# Mutating a nanobody against a viral helix-turn-helix protein

The target was a DNA-binding, helix-turn-helix domain-containing protein from a viral metagenome.

Target sequence: MQTVKYDTSETGWRTILKDYAADLLEKFILEWRLEGKTFEMNSGEAFRYESKQLEEQDRTISRASIIFALNDMVDMGLLAYRDKTGKGGHHRVYSLAMTPLQLEVYVVTNILQRVRDTWPDVYQKVVEVVQ

Starting nanobody, numbered sequentially along the chain: QVQLVESGGGSAQPGGSLRLSCAVSGSIDEIINMGWFRQAPGKQRELVARITVEPDAENYADSVKGRFTISRDNGWNTVYLQSNSLKPEDSAVYYCNVLIFYESLLIFEDYWGQGTQVTVSS

Modelled complex:
């Protein structure tokens, strides 16, 4: 799993992802809940979606940044892609690699393991108190 | 609890091929993905290829795309890595990995093999 920066000034998926990556992941989760596990998005669709979200904030983003974010989330194991052949040739379509519940558990578990590995004595004390 | 047994490593000439296998056994609940990672001396362990159960999809590191193929048997008991057009840069210890979700406990467990050496002569 690649290095993840944790931002305590944020909530939700933005605690571990850049805002545009978090927006994309939240889109995948929303659509999974509406349409189920068959929802897919290519980089063009992701770019158009996130460009619209950022436009409301007077911000822009490159197609390259979107592709990097999607592939970073694949490397993290949050997304998977399949190669789709059709009109225009070969391209990647992305989807969730887990159910939304599994994604939440996966991320929480990885954060806690990293905290435990970093400060094992403090971690042990904190776990005892909150139980 | 879960055991991973790798095989198929060894030596190859540049341009050669090796087929790695990993047999998975034990107390298995829901497999999320299986994969192959590698680590060369002095480098970090890196993802080579991953196969996800749902969706059923194969994903590759850029450095191996088009040369390596990950696959599995129908029962998800064995994952394979067909490594073609081998380069000296592919020399590393290759590790099999399985990610399992245990729903009743709401936990994930990563399981790792002991590693198998792949050496491509320079």
């Amino acid at each position: 799993m690649q290095t993840v920066k944790y931002d305590t000034s944020e909530t939700g998926w933005r605690t571990i992802l850049k805002d545009y990556a978090a927006d994309l992941l939240e889109k995948f989760i929303l659509e999974w809940r509406l349409e189920g596990k068959t929802f897919e998005m290519n980089s063009g669709e992701a770019f158009r979606y996130e460009s619209k979200q950022l436009e409301e904030q007077d911000r822009t983003i490159s197609r390259a940044s979107i592709i990097f974010a999607l592939n970073d989330m694949v490397d993290m194991g949050l997304l998977a892609y399949r190669d789709k052949t059709g009109k225009g040739g070969h391209h990647r379509v992305y989807s969730l690699a887990m159910t939304p519940l599994q994604l939440e558990v996966y991320v929480v578990t990885n954060i806690l393991q990293r905290v435990r590995d970093t400060w094992p004595d403090v971690y042990q004390k904190v776990v005892e108190v909150v139980q | 609890q879960v055991q991973l047994v790798e095989s198929g490593g060894g030596s190859a000439q540049p341009g050669g091929s090796l087929r790695l296998s990993c047999a998975v056994s034990g107390s298995i609940d829901e497999i999320i993905n299986m994969g192959w990672f590698r680590q060369a001396p002095g480098k970090q362990r890196e993802l080579v290829a991953r196969i996800t159960v749902e969706p059923d999809a194969e994903n590759y590191a850029d450095s191996v795309k088009g040369r390596f193929t990950i696959s599995r048997d129908n029962g998800w008991n064995t994952v394979y890595l067909q490594s073609n057009s081998l380069k000296p840069e592919d020399s590393a210890v290759y590790y099999c990995n399985v990610l399992i979700f245990y729903e009743s406990l709401l936990i994930f467990e990563d399981y790792w093999g002991q590693g198998t050496q792949v050496t491509v002569s320079s």

All structures and mutation effects described here were inferred from computational predictions, not measured.

## R50->V/N59->S/L106->Y

In the starting binder, R50 hydrogen-bonded to the backbone of target V74. Binder N59 lay against target V74 and Y81, bonding to the latter's backbone, while binder L106 grazed target L101 and V105. Replacing all three was expected to hurt severely. The mutant could not be reliably placed on the target, perhaps because the shorter side chains gave up those hydrogen bonds. The starting design remained the parent sequence.

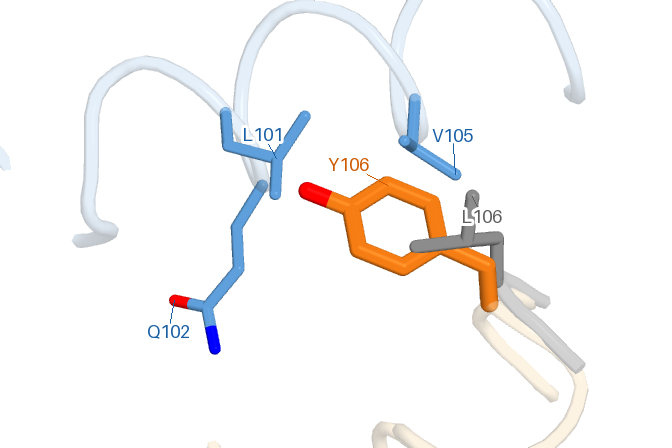
L106->Y overlaid on the parent's pose near target L101, Q102 and V105, with the old side chain gray, the new one orange and target residues blue. Only one of the repeated predictions is pictured each time, with dashes for its possible hydrogen bonds; some don't hold up in repeat predictions, and the text doesn't count them.

## P55->A

Binder P55, in CDR2, rested against target A80. Alanine here was expected to help, and the mutant became the parent sequence. A55 only brushed target A80, R82, S95 and L96, but neighboring binder E54 gained a hydrogen bond to target W32 and contact with A97 and M98. Removing the rigid proline probably let the loop resettle, outweighing the loss of hydrogen bonds from binder R50 and Y60.

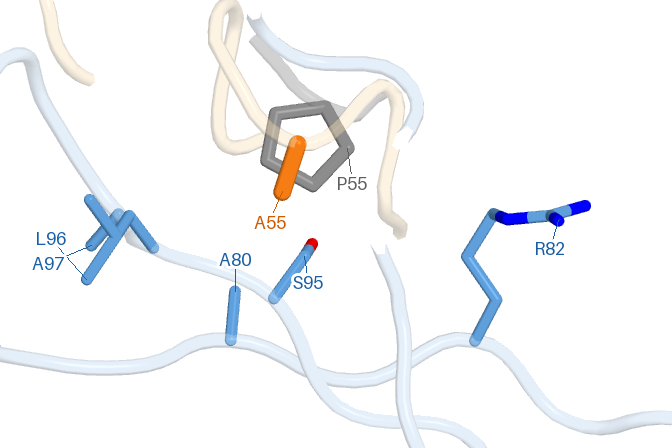
P55->A beside target A80, R82, S95, L96 and A97.

## T52->I/E58->R/F101->I

In CDR2, T52 sat against target A80 and A97, and E58 skimmed target Y81. In CDR3, F101 covered Q102 and V105 of a target helix. Together, the mutations were expected to hurt greatly and were dropped. I52 kept threonine's partners, R58 made no lasting contact, and I101 lost target V105. Reduced coverage of the helix was a plausible cause, though not isolated.

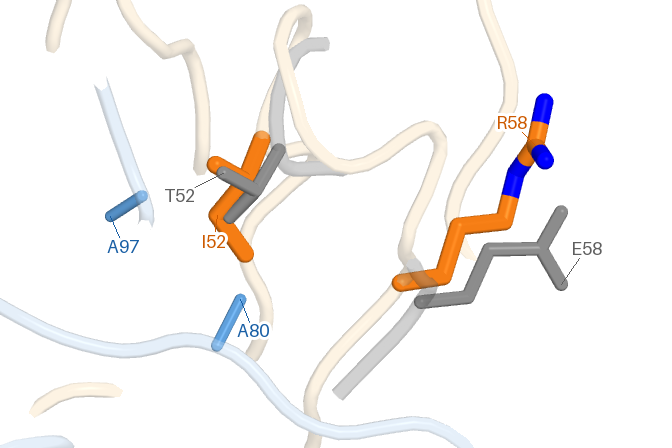
T52->I and E58->R with target A80 and A97.

## T52->V/S104->D

Binder T52 contacted target A80 and A97, whereas binder S104 had no consistent partner. This pair of mutations was expected to help, and both entered the parent sequence. V52 met the same alanines and D104 remained unengaged, so the contacts did not explain the gain. Swapping a hydroxyl for a methyl may have suited the nonpolar patch, but either mutation could have been responsible.

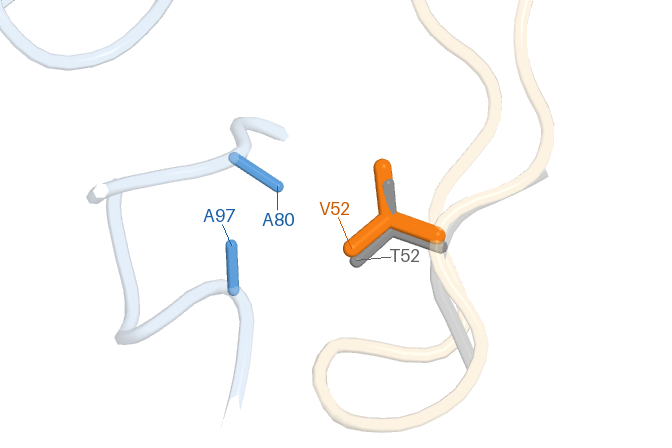
T52->V beside target A80 and A97.

## E54->R/F101->L

Binder E54 hydrogen-bonded to target W32 and lay along K37, A97 and M98, while binder F101 leaned on target Q102 and V105. The double mutation was expected to hurt badly and was not kept. R54 lay against target M98 and T99, and the new leucine reached only Q102. Binder E30 also lost its bond to target Q102, and binder I32 its contact with M98. Leucine may have been too small to replace the ring.

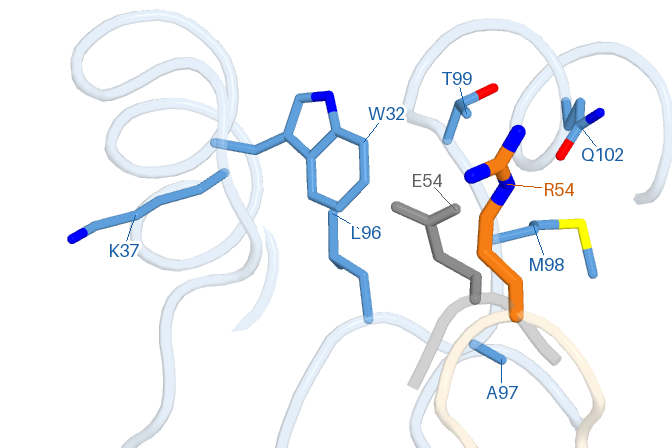
E54->R in the double mutant, near target W32, K37, M98 and T99.

## E54->R

Here binder E54 was replaced alone, again removing the glutamate that bonded to target W32. The change was expected to make little difference, and the parent sequence stayed. R54 again settled on target M98 and T99, apparently offsetting what was lost, including binder I32's contact with M98. This comparison pointed to F101->L as the damaging mutation in the previous mutant, at least alongside R54.

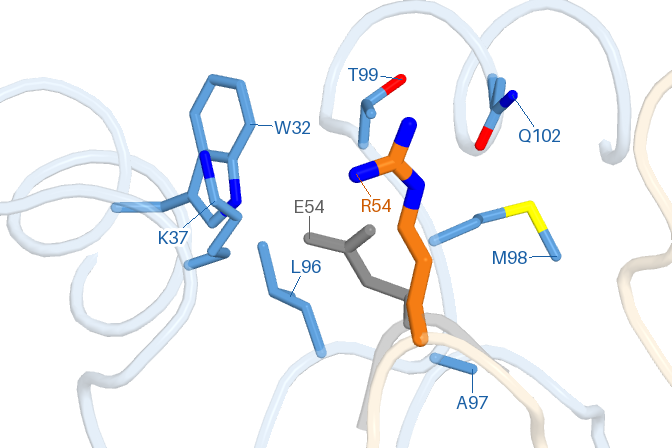
E54->R alone, near target W32, K37, M98 and T99.

## A57->K/L99->F

Binder A57 touched target R82, and binder L99 just reached target Y106. Enlarging both was expected to hurt considerably, so neither change was retained. Yet K57 formed a salt bridge with target E40, a hydrogen bond with S95 and contacts with A80, Y81 and R82, while F99 pressed against Y106. Lysine's positive charge near target R82, or the bulk of either new residue, may have cost more than these contacts returned.

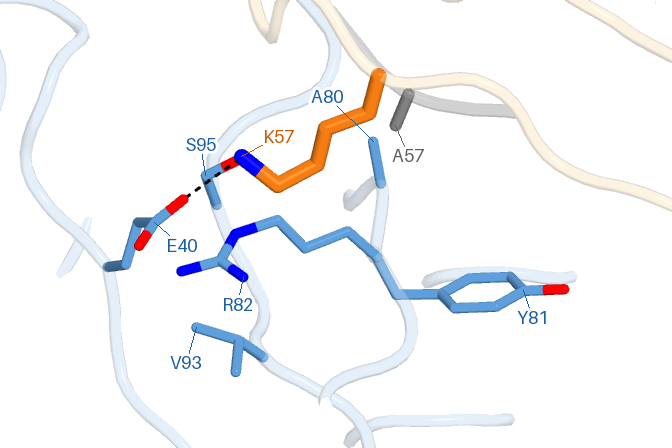
A57->K among target E40, A80, Y81, R82 and S95.

## A57->S/F101->Q

Polar residues replaced binder A57, which adjoined target R82, and binder F101, which spanned target Q102 and V105. The combination was expected to hurt severely and was discarded. S57 stayed against R82, and Q101 hydrogen-bonded to Q102 but left V105. Binder E54 also lost its bond to target W32. A new hydrogen bond was probably poor compensation for the ring's nonpolar surface, although serine may have contributed.

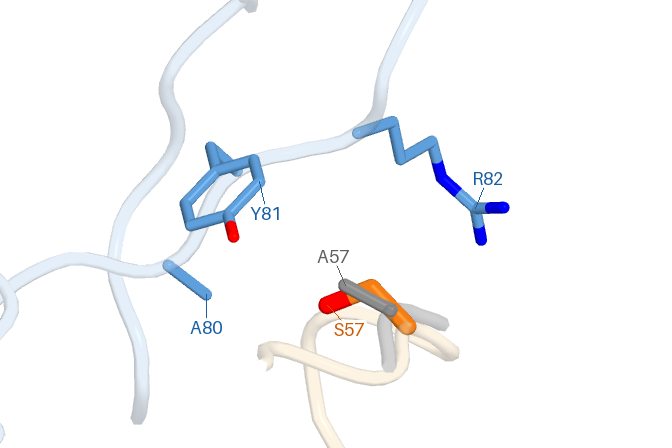
A57->S beside target A80, Y81 and R82.

## F101->Y/L106->D/F108->H

These CDR3 residues all met target V105. Binder L106 did so lightly, F101 also touched target Q102, and F108 extended across target M98, Q102 and Y106. Changing them together was expected to hurt greatly, leaving the parent sequence in place. No dependable binding pose emerged. Adding polarity and charge to a hydrophobic cluster was a likely cause, but the individual effects could not be separated.

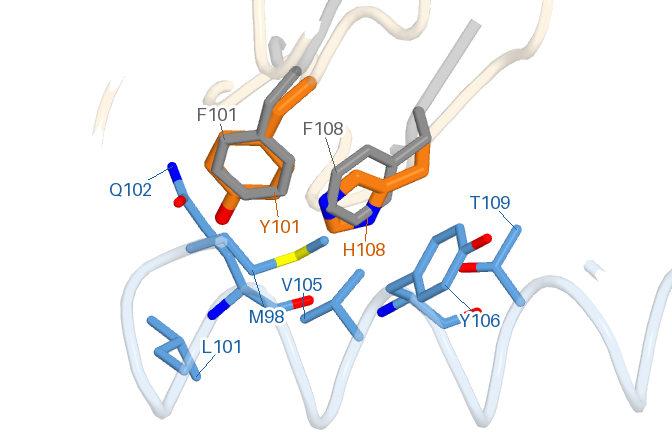
F108->H and F101->Y with target M98, Q102, V105 and Y106.

## V52->R/F101->Y

Binder V52 occupied the patch at target A80 and A97, and binder F101 lay over target Q102 and V105. These mutations were expected to hurt badly and were set aside. Y101 preserved the ring's contacts. R52 bonded to the backbone of target V74 and kept A80 but lost A97, and binder I32 lost target M98. A long, charged residue may have fitted the alanine patch poorly, though tyrosine's hydroxyl could also have mattered.

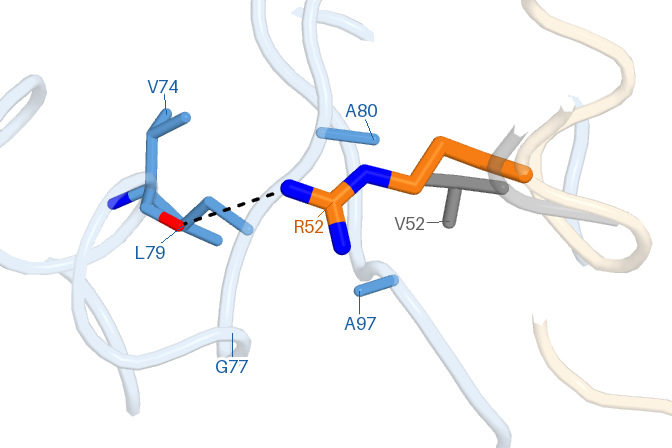
V52->R near target V74, A80 and A97.

## A55->P

Binder A55, in light contact with target A80, R82, S95 and L96, reverted to proline. The reversal was expected to hurt, so alanine stayed. P55 rested on target A80 again, while binder E54 lost its bond to target W32 and its contacts with A97 and M98. This mirrored the earlier result, suggesting that position 55 acted through the placement of its neighbor.

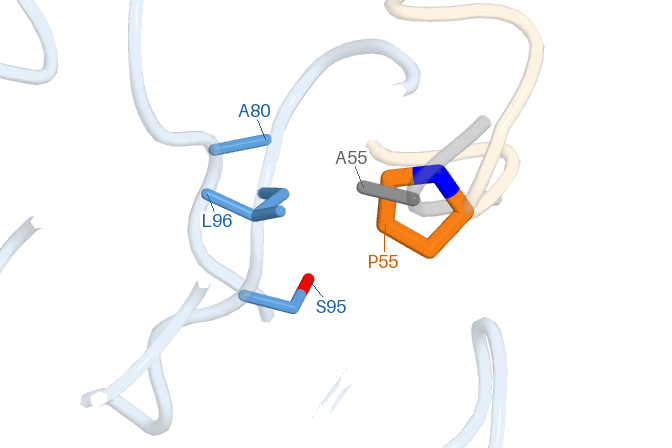
A55->P beside target A80, S95 and L96.

## V52->P/E58->Y/L99->A

Binder V52 sat on target A80 and A97, while binder E58 and L99 made glancing contact with target Y81 and Y106, respectively. The triple mutation was expected to hurt severely and went no further. Its position on the target was too uncertain to assign contacts. Proline might have distorted CDR2, or alanine might have left a gap at the base of CDR3.

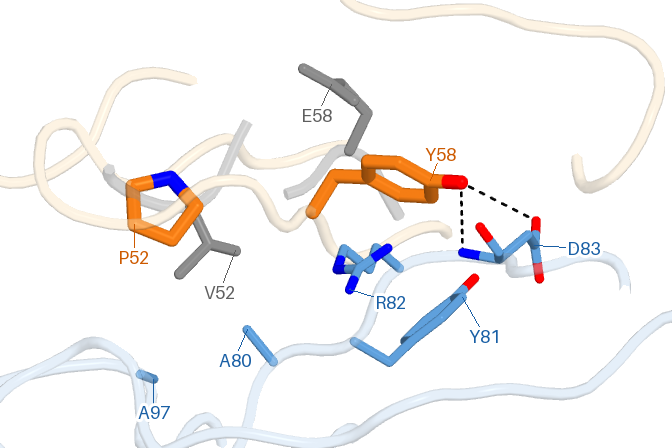
E58->Y and V52->P with target A80, Y81, R82 and A97.

## M34->I/E54->R/I100->A

Neither M34 in CDR1 nor I100 in CDR3 consistently touched the target, whereas binder E54 engaged target W32, K37, A97 and M98. This combination was expected to help, and it became the parent sequence. R54 lay against target M98 and T99, while I34 and A100 found no stable partners. Because E54->R alone had been roughly neutral, the gain seemed to require one or both of the other mutations. Their contacts did not explain it, though they may have altered loop shape.

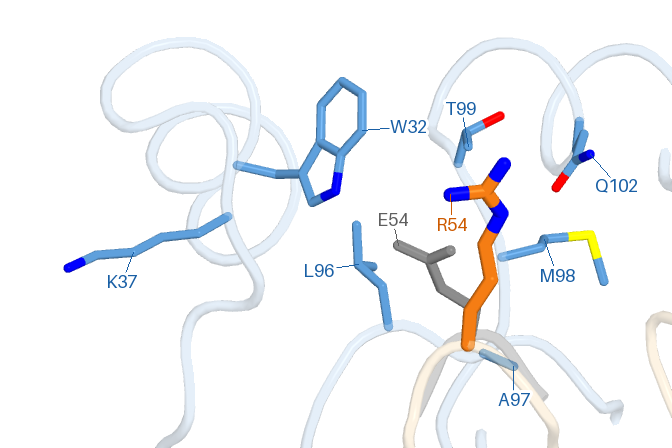
E54->R in the triple mutant, near target W32, K37, M98 and T99.

## L99->I

In the new parent sequence, binder L99 rested against target Y106. Switching to its isomer was expected to hurt, and leucine was retained. I99 had no persistent target contact, and binder Y60 lost its backbone hydrogen bond to target Y81. Isoleucine branches closer to the backbone, which probably kept it from reaching the tyrosine despite its equal size.

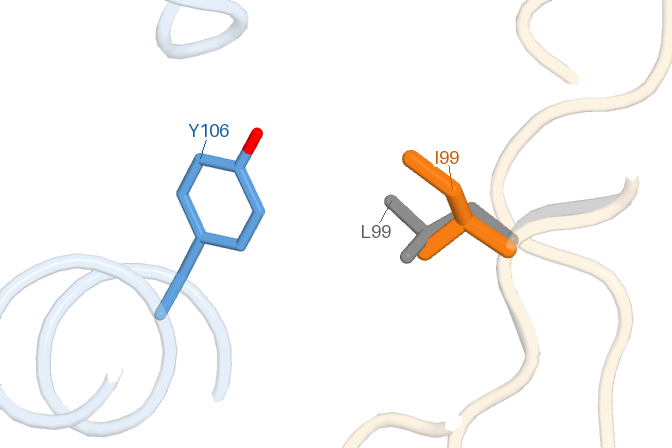
L99->I beside target Y106.

## N59->Y

Binder N59 lay against Y81 in a target strand and hydrogen-bonded to its backbone. On its own, tyrosine was expected to hurt greatly, so the parent sequence stood. Y59 still touched Y81 but lacked the bond. Binder Y60's bond to Y81 also vanished, as did binder K65's salt bridge with target D83 and binder I32's contact with M98. The compact amide had probably kept this stretch aligned with the strand.

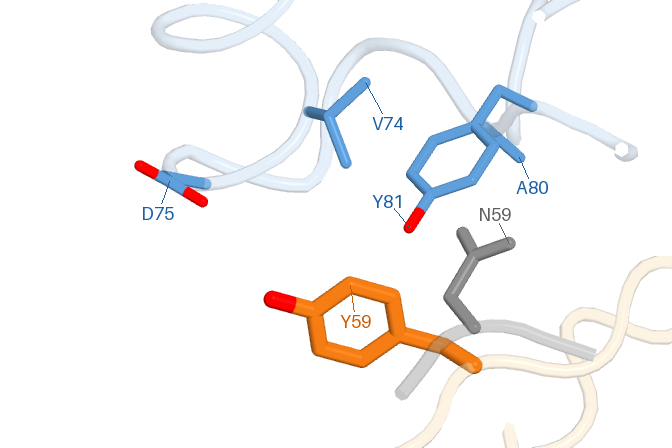
N59->Y near target V74, D75, A80 and Y81.

## A57->K/N59->S/F108->L

Binder A57 now grazed target A80, Y81 and R82, binder N59 bonded to Y81, and binder F108 nestled among target M98, Q102, V105 and Y106. Mutating all three was expected to hurt badly, and none was kept. K57 contacted Y81 and R82, S59 lost the backbone bond, and L108 retained only V105 and Y106. Binder Y60's hydrogen bond and K65's salt bridge disappeared too. The strand and helix contacts probably both suffered, with no single mutation clearly responsible.

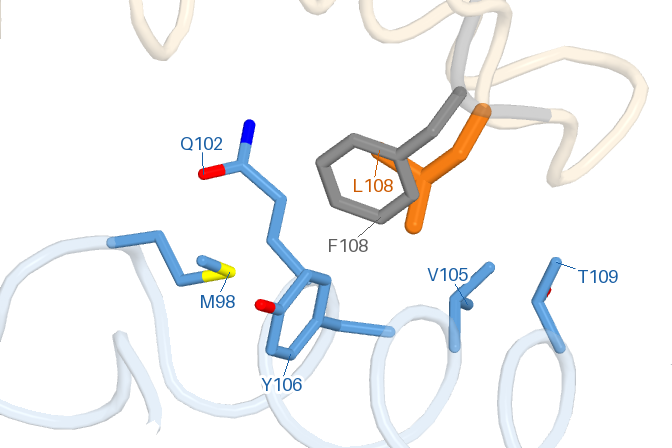
F108->L among target M98, Q102, V105 and Y106.

## The final design and what the predictions favored

The best design carried M34->I/T52->V/E54->R/P55->A/I100->A/S104->D, and its predicted interface was confident and far better than the starting one.

Final sequence: QVQLVESGGGSAQPGGSLRLSCAVSGSIDEIINIGWFRQAPGKQRELVARIVVRADAENYADSVKGRFTISRDNGWNTVYLQSNSLKPEDSAVYYCNVLAFYEDLLIFEDYWGQGTQVTVSS

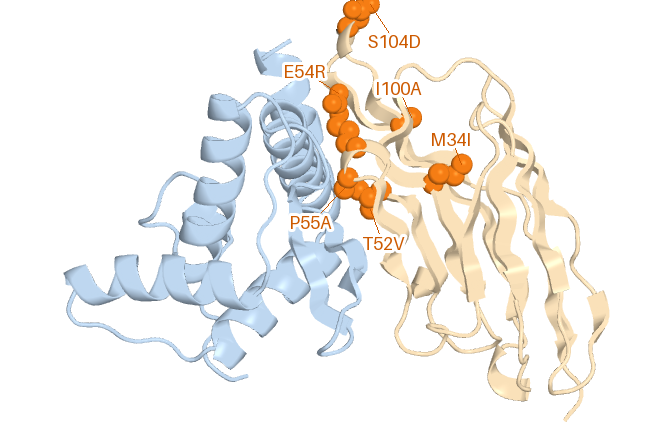
The final complex, with the target pale blue, the binder pale orange and the mutated side chains as orange spheres.

Against the target helix bearing Q102, V105 and Y106, the predictions favored phenylalanines at binder positions 101 and 108, with leucine rather than isoleucine at 99. Every mutant with a smaller or more polar residue at 101 or 108 fared far worse, although each carried other mutations. Nearby, binder E30 bonded to target Q102 and binder I32 touched M98, but neither was varied.

Along the target strand around Y81, the predictions favored binder N59 and its bond to the backbone, accompanied by Y60's backbone bond and K65's salt bridge to target D83. Elsewhere in CDR2, the preferred design had a compact valine at 52 against target A80 and A97, and alanines at 55 and 57. Position 54 tolerated either glutamate or arginine.

The clearest changes to avoid were proline at binder position 55, tyrosine at 59, isoleucine at 99 and leucine at 101. Long, positively charged residues at 52 or 57 were also suspect, even when they added hydrogen bonds.